Biochemist: The target is an EDD domain protein of the DegV family, from the Terrabacteria group.

Target sequence: MKYRIVSDSSSNVFHIEDIDYRTVPLKVIMNEGEFFDDERTNVERFLSVLKHTKGKTSTSCPNAYEWASSFDGADTIFAVTVTGGLSGCYSAAMQGRALFLEEHPEANIYVIDSLSVGPEILLIIEKLKELIAQGLSFSEICAAINEYKKHTHLLFNIANLDNLARNGRVSPAIAKLSGLLGIRCVGKASDQGTLEILHKCRGEKKATSKIVEEMIAHRYNGKTVHIAHCNNESMANDIKNLILHSYPEAQIHIIPCTIVCAYYVSDQGLIVGFEDSNC

Starting minibinder: MNLEELFPTKEEVEEVIRQVKEHIVALQREYDEVRRDSGGSAEGKARMRELRDDMAFLREKLRLFQERLARF

A model of the two together, with the target as the first chain:
């Protein structure tokens, strides 16, 4: 039995040790061109272009063929997608599953809408790896992961509103006001996989404390935390140190954002994924 | 999103008014420091223009927030 985990690139990681793990890239589309979310793309150059681009921006998910091709050569596949609330990626992965099963009817393929992005997807991938290593059946793994993802959470800090203004979601005056006042938005992934703003914080210090307050309010279990930051390792470490003050055994992992996560939180933003006590 | 959607409650409007007033004071203070310290340099003049423009923007938004506060 050959197991594979496939994620779209929004997982924010391209390699996971001791498992057959693949990514299919999303891309960001701007007037200046297409930016693929893979190891070769320079995030700093991407952010510079994004800062100065004048038109609307968007993401494009992998198509059904790209998903189907990613399954080739495996017997059992777990595919994890960015939230259907932000992308057509789940639908495309389901179409890829159908295409692959036409030629490989014996394959086991389960497509998981994470209802999230980045660090929360990584938690799901790591749990899948653990469940496979336990020797559970395909159906047992599917049931276990569906229950597990009810108890993972995502918090984010959006550092500026410029891209939202560019896309007509906030007025340019609001983006400028928030920039001048240093307003940072702290939010979460909702139960429906949409982005929900919880706090409008003046300054990074307040945003840091609000993130940890929200982790506690969502019953963080004191274990693994993933933090993906966009040019803001300092804030990620501040969050880590504040968590360790109350949860000294926490395992906190900090990595830089790749393109799609950076697109969602903007320069100086970050994303936090964690488990609650019902895991 | 507009001003009412971002700051839907009276308390939030009161808070942003306070923050805008505070920031205008801080920008005025920086403007005065640059004027004293720059010796008329091109860099100092450019910074003074930026600060003046930002203060004008904030004063306009302050008027809009104060007008909204009166409607609660």
């Amino acid at each position: 039995m050959k197991y594979r985990i496939v994620s779209d690139s929004s997982s924010n990681v391209f390699h996971i040790e001791d498992i057959d793990y693949r990514t299919v890239p999303l891309k960001v589309i701007m007037n200046e061109g297409e930016f693929f979310d893979d190891e070769r793309t320079n995030v700093e150059r991407f952010l510079s272009v994004l800062k100065h681009t004048k038109g609307k921006t968007s993401t494009s998910c992998p198509n059904a063929y790209e998903w189907a091709s990613s399954f080739d050569g495996a017997d059992t596949i777990f595919a994890v997608t960015v939230t259907g609330g932000l992308s057509g990626c789940y639908s495309a992965a389901m179409q890829g599953r159908a295409l692959f099963l036409e030629e490989h009817p014996e394959a086991n393929i389960y497509v998981i809408d994470s209802l999230s992005v980045g660090p929360e997807i990584l938690l799901i991938i790591e749990k899948l790896k653990e469940l496979i290593a336990q020797g559970l059946s395909f159906s047992e793994i599917c049931a276990a992961i569906n229950e597990y993802k009810k108890h993972t959470h995502l918090l984010f800090n959006i550092a500026n509103l410029d891209n939202l203004a560019r896309n007509g979601r906030v007025s340019p005056a609001i983006a400028k006001l928030s920039g001048l006042l240093g307003i940072r938005c702290v939010g979460k992934a909702s139960d429906q996989g949409t982005l929900e703003i919880l706090h409008k914080c003046r300054g990074e210090k307040k945003a840091t404390s609000k993130i940890v307050e929200e982790m506690i309010a969502h019953r963080y279990n004191g274990k693994t935390v993933h933090i993906a930051h966009c040019n803001n390792e300092s804030m990620a470490n501040d969050i880590k140190n504040l968590i360790l003050h109350s949860y000294p055994e926490a395992q906190i992992h900090i990595i830089p954002c790749t393109i799609v996560c950076a697109y969602y939180v903007s320069d100086q933003g970050l994303i936090v994924g964690f488990e609650d006590s019902n895991c | 999103m507009n001003l009412e959607e971002l700051f839907p409650t009276k308390e939030e409007v009161e808070e942003v008014i306070r923050q805008v007033k505070e920031h205008i004071v801080a920008l005025q203070r920086e403007y005065d420091e640059v004027r004293r310290d720059s010796g008329g340099s091109a860099e100092g003049k450019a910074r003074m223009r930026e600060l003046r423009d930002d203060m004008a923007f904030l004063r306009e938004k302050l008027r809009l927030f104060q007008e909204r506060l009166a409607r609660f």

Structural biologist: All structures and outcomes here come from computation, not experiment.

Biochemist: Would Phe57Tyr/Leu58Ser be a step backward for this binder?

Structural biologist: Yes, predicted binding worsens. In the binder's second helix, Phe57 lies against the target's Ala173, Lys176, Leu177 and Leu180, while Leu58 touches Leu180. The variant has no reliable pose. Added polarity probably suits this greasy patch poorly, though neither mutation can be blamed individually.

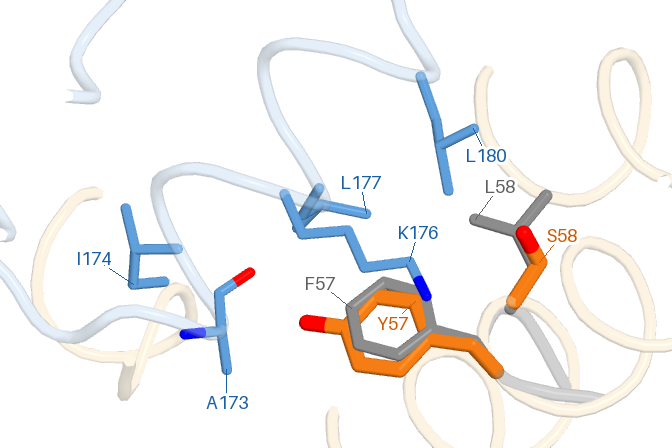
Phe57Tyr/Leu58Ser overlaid on the parent pose, with old side chains gray, new ones orange and target residues, including Leu177 and Leu180, blue. Here and below, any dashes link polar atoms that lie close in one sampled model; the description keeps to bonds found in a majority of the models.

Biochemist: Is the binder worse than the parent sequence after Phe57Leu alone?

Structural biologist: Yes, it is predicted to bind worse, and its placement is uncertain. Leucine is still hydrophobic, but probably cannot span the target helix as the ring does.

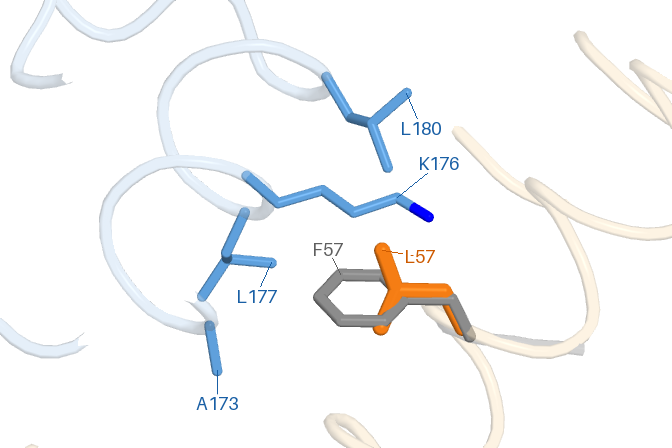
Phe57Leu overlaid on the parent pose, beside target Ala173, Lys176, Leu177 and Leu180.

Biochemist: Is His23Phe worth synthesizing if I want tighter binding?

Structural biologist: No, expect weaker binding. His23, in the binder's first helix, touches target Leu180 and Leu181 and hydrogen-bonds to the Leu180 backbone. No dependable pose emerges, perhaps because a phenyl ring cannot supply that bond.

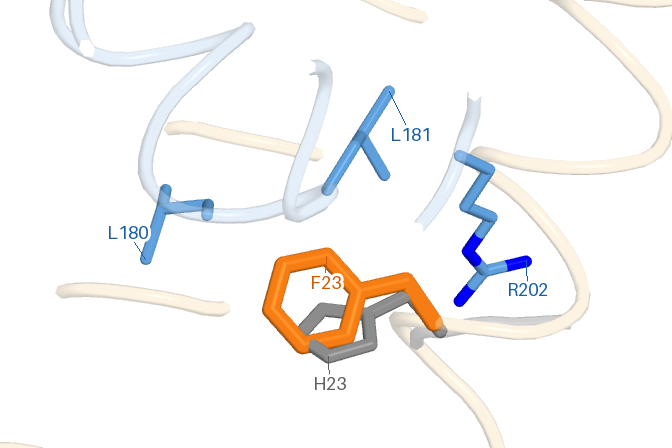
His23Phe overlaid on the parent pose, near target Leu180 and Leu181.

Biochemist: If we introduce Phe57Val, should we expect improvement?

Structural biologist: No, expect a large decline, with no trustworthy pose. Valine is smaller than leucine and less comfortable in helices, so it plausibly preserves even less of the ring's packing.

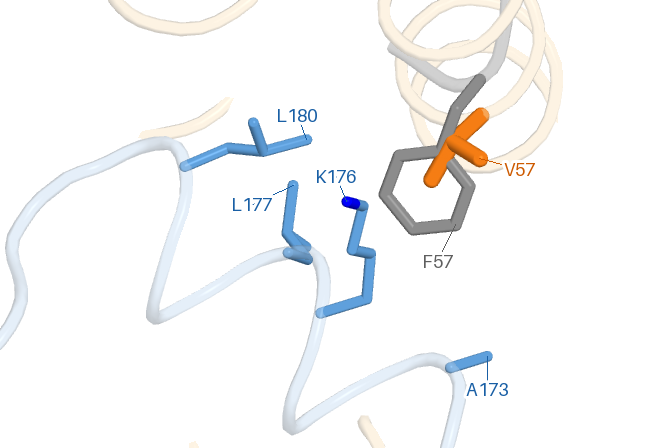
Phe57Val beside target Ala173, Lys176, Leu177 and Leu180.

Biochemist: Does His23Tyr leave binding unchanged?

Structural biologist: No, predicted binding goes down. Tyrosine can donate a hydrogen bond, but may be too long to reproduce histidine's link to target Leu180. Without a reliable pose, that remains an inference.

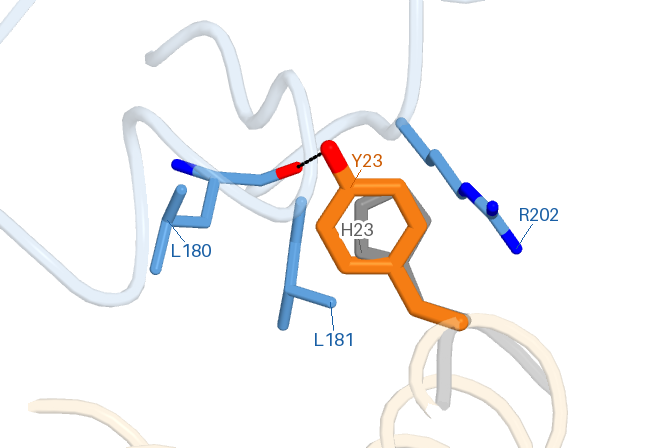
His23Tyr near target Leu180, Leu181 and Arg202.

Biochemist: Would Glu22Tyr/Phe57Leu set the binder back?

Structural biologist: Yes, predicted binding worsens sharply, and the pose is uncertain. The parent's Glu22, in the first helix, forms a salt bridge with target Arg202. The drop exceeds that for Phe57Leu alone, suggesting that tyrosine adds a cost here, through either bulk or lost charge.

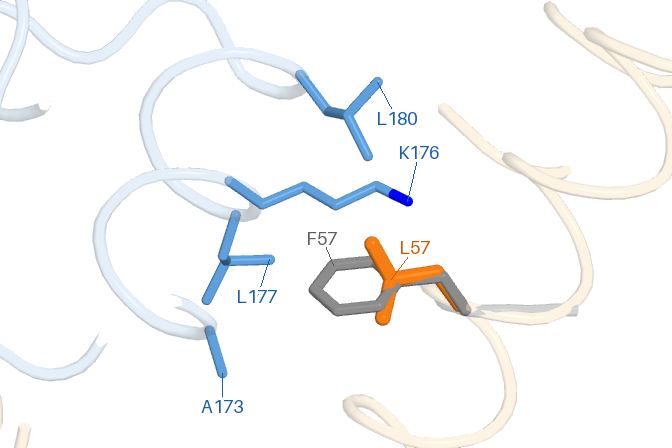
Phe57Leu from the double mutant, overlaid on the parent pose near target Leu177 and Leu180.

Biochemist: Does Leu6Gln make a worse binder than the parent sequence?

Structural biologist: Yes, modelled binding is weaker. Leu6, in the binder's N-terminal loop, rests against target Ile174 and Lys200, and its backbone hydrogen-bonds to that lysine. The variant cannot be placed confidently; polar glutamine probably replaces the hydrophobic packing poorly.

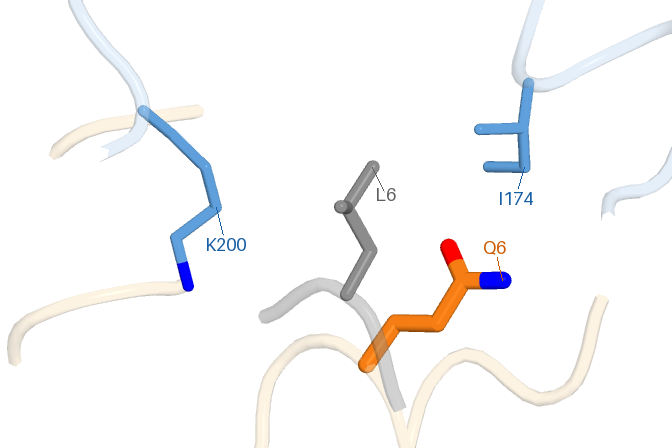
Leu6Gln overlaid on the parent pose, beside target Ile174 and Lys200.

Biochemist: Is Leu6Gln/Lys61Phe worth making for tighter binding?

Structural biologist: No, it is expected to bind worse. Lys61, in the binder's second helix, only grazes target Ala173. A ring there does not rescue Leu6Gln, and the pose remains unresolved.

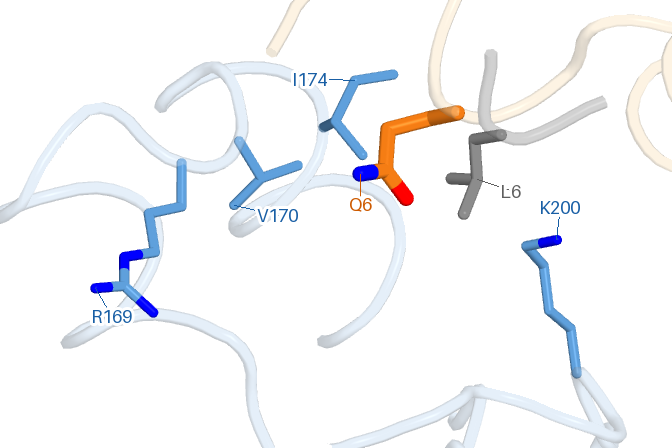
Leu6Gln from the double mutant, near target Val170, Ile174 and Lys200.

Biochemist: Should we expect Leu6Asp to improve the binder?

Structural biologist: No, expect a decline, again without a dependable pose. Aspartate could in principle pair with target Lys200, but losing the nonpolar contact with that residue and Ile174 seems to matter more.

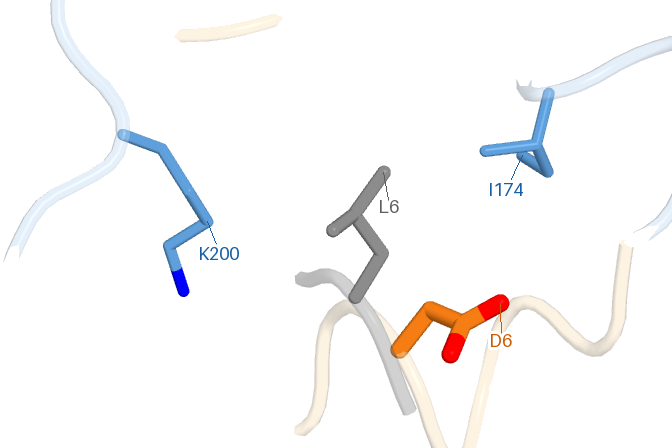
Leu6Asp overlaid on the parent pose, beside target Ile174 and Lys200.

Biochemist: Does binding stay the same with Leu58Met?

Structural biologist: No, computed binding falls, so the starting design remains the parent sequence. Flexible methionine may sit less snugly against target Leu180, but there is no reliable pose to show it.

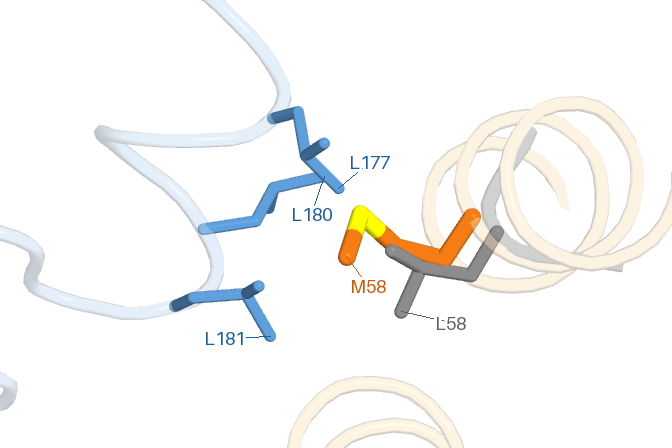
Leu58Met overlaid on the parent pose, near target Leu177, Leu180 and Leu181.

Biochemist: Would Gln19Met be a step backward?

Structural biologist: No, it is a large predicted step forward. Gln19, in the binder's first helix, leans on target Arg202. Methionine keeps that contact and reaches Leu181 and Ile183 too. Swapping an amide for a similarly sized nonpolar chain probably suits these hydrophobic neighbours. This becomes the parent sequence.

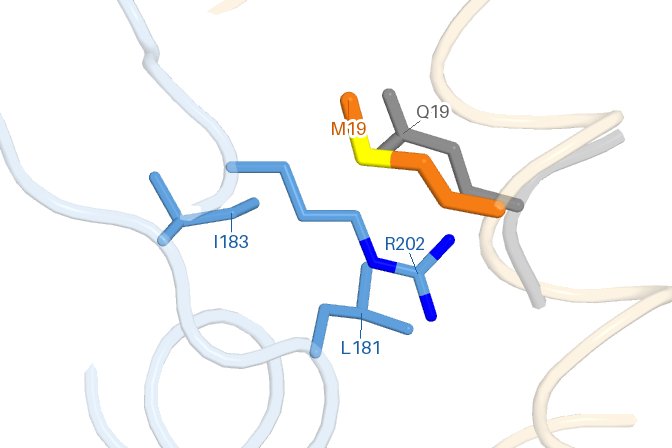
Gln19Met beside target Leu181, Ile183 and Arg202.

Biochemist: Is the binder worse than this new parent after His23Lys/Lys61Met?

Structural biologist: No, it is predicted to bind better, and both mutations carry forward. Like histidine, Lys23 hydrogen-bonds to the target's Leu180 backbone and touches Leu180 and Leu181. Where Lys61 only brushes target Ala173, Met61 settles against Ala173 and Leu177. The binder's Met1 also picks up target Ile197. Extra hydrophobic packing may explain the gain, but neither mutation is tested alone.

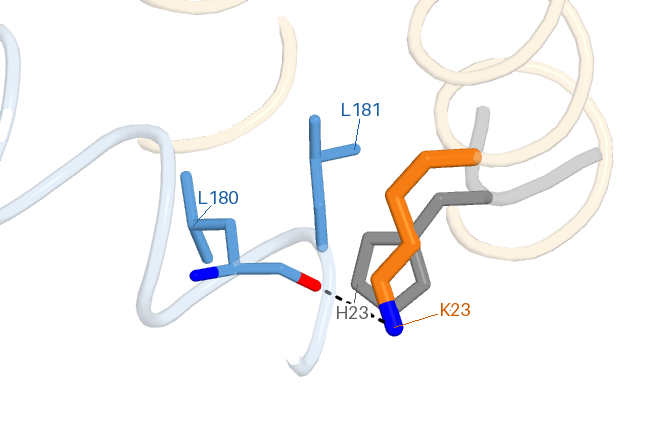
His23Lys beside target Leu180 and Leu181.

Biochemist: Is Phe7Glu worth synthesizing for higher affinity?

Structural biologist: No, predicted affinity drops. Phe7, in the binder's loop, lies against target Lys200, whereas glutamate finds no lasting partner. The pose shifts: binder Met1 loses its backbone-to-backbone bonds with target Arg169 and Ser171 and its contact with Val170. A different Met1 backbone bond to Arg169, and binder Leu3 meeting target Leu164, apparently fail to compensate.

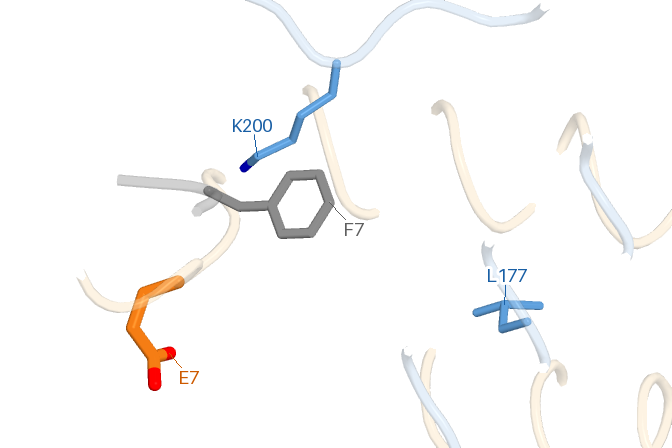
Phe7Glu near target Leu177 and Lys200.

Biochemist: If we introduce Leu6Phe, should the binder improve?

Structural biologist: Yes, improvement is expected. In the current parent, Leu6 contacts only target Lys200. Phenylalanine keeps that packing and the backbone hydrogen bond, and adds Leu161, Ile174 and Cys185. The ring seems to fill a hydrophobic recess, although binder Met1 lets go of target Ile197. This becomes the parent sequence.

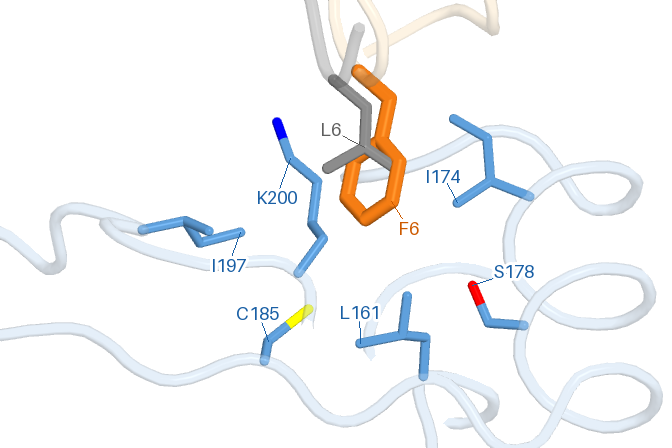
Leu6Phe among target Leu161, Ile174, Cys185 and Lys200.

Biochemist: Does Met19Trp/Glu22Ser leave binding unchanged?

Structural biologist: Yes, predicted binding is about the same, so the parent stays. Trp19 retains methionine's contacts with target Leu181 and Arg202 and adds Ile183, which Met19 no longer touches in this parent. Ser22 gives up the Arg202 salt bridge, while binder Phe7 gains target Leu177. Gains and losses may cancel, or each may be small.

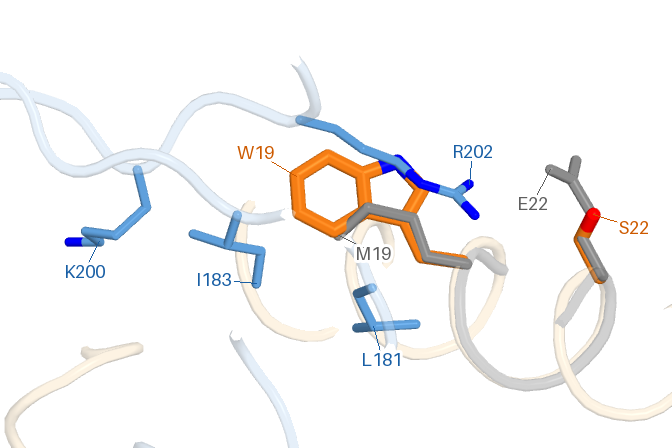
Met19Trp/Glu22Ser near target Leu181, Ile183 and Arg202.

Biochemist: Would Arg18Glu/Ala26Phe be a step backward?

Structural biologist: No, the prediction is more like standing still, and neither is kept. These positions in the binder's first helix make no persistent target contact before or after. Binder Phe7 again gains target Leu177, without evident benefit.

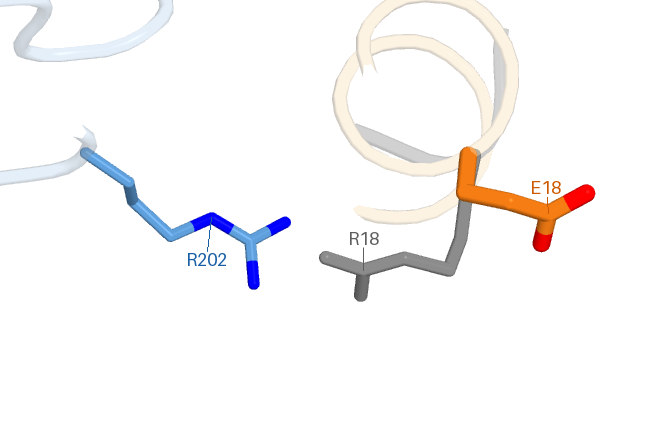
Arg18Glu shown with target Arg202.

Biochemist: Is the binder worse than the parent sequence after Leu3Ile/Arg18Gln?

Structural biologist: No, it is predicted to bind about the same, and the parent stays. In the binder's loop, Ile3 touches target Ile174 as leucine does, consistent with a conservative swap, and position 18 remains unengaged. Binder Phe7 trades target Lys200 for Leu177.

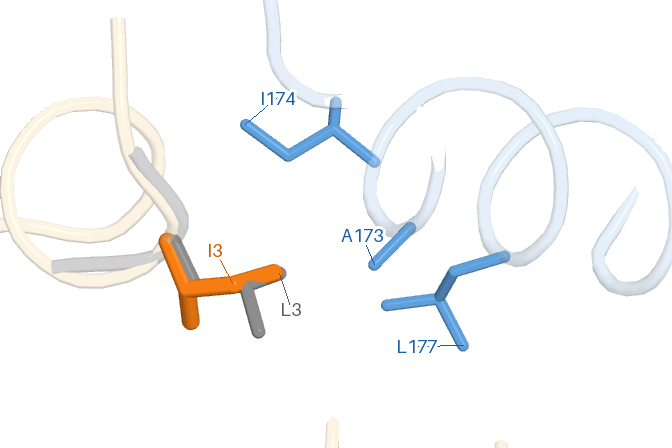
Leu3Ile near target Ala173, Ile174 and Leu177.

Biochemist: Which design is best overall?

Structural biologist: The one carrying Leu6Phe/Gln19Met/His23Lys/Lys61Met, which has a confidently modelled interface and is predicted to bind far better than the start.

Its sequence: MNLEEFFPTKEEVEEVIRMVKEKIVALQREYDEVRRDSGGSAEGKARMRELRDDMAFLREMLRLFQERLARF

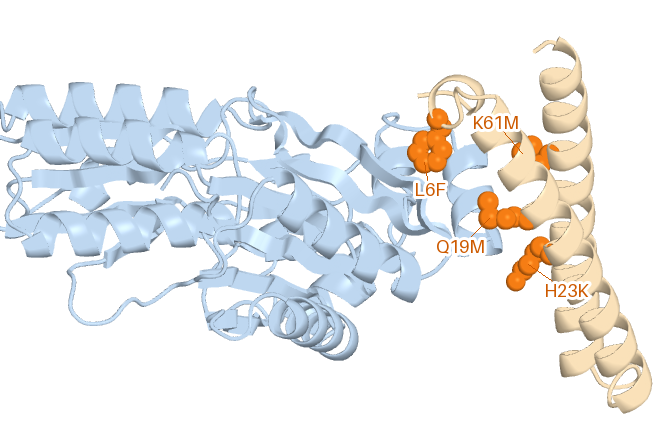
The final complex, with the target pale blue, the binder pale orange and side chains that differ from the start as orange spheres.

Biochemist: What does this target want from a binder?

Structural biologist: The predictions favor hydrophobic coverage of the target's Ala173 to Leu181 stretch and the neighbouring strands. The clearest gains come from binder Met19, against target Leu181 and Arg202, and binder Phe6, reaching Leu161, Ile174 and Cys185. On the binder's second helix, they favor phenylalanine at 57 and leucine at 58, with Met61 and Phe65 covering target Leu177.

Polar contacts accompany that packing. Binder position 23 appears to need a well-placed donor for the target's Leu180 backbone, such as histidine or lysine, while the binder's Met1 backbone pairs with target Arg169 and Ser171. Binder Glu12, Glu22 and Asp54 form salt bridges with target Lys200, Arg202 and Lys176 respectively, though none is shown to be essential.

The predictions argue against polar or acidic replacements at binder positions 6 and 7, smaller side chains at 57, methionine at 58, and phenylalanine or tyrosine at 23.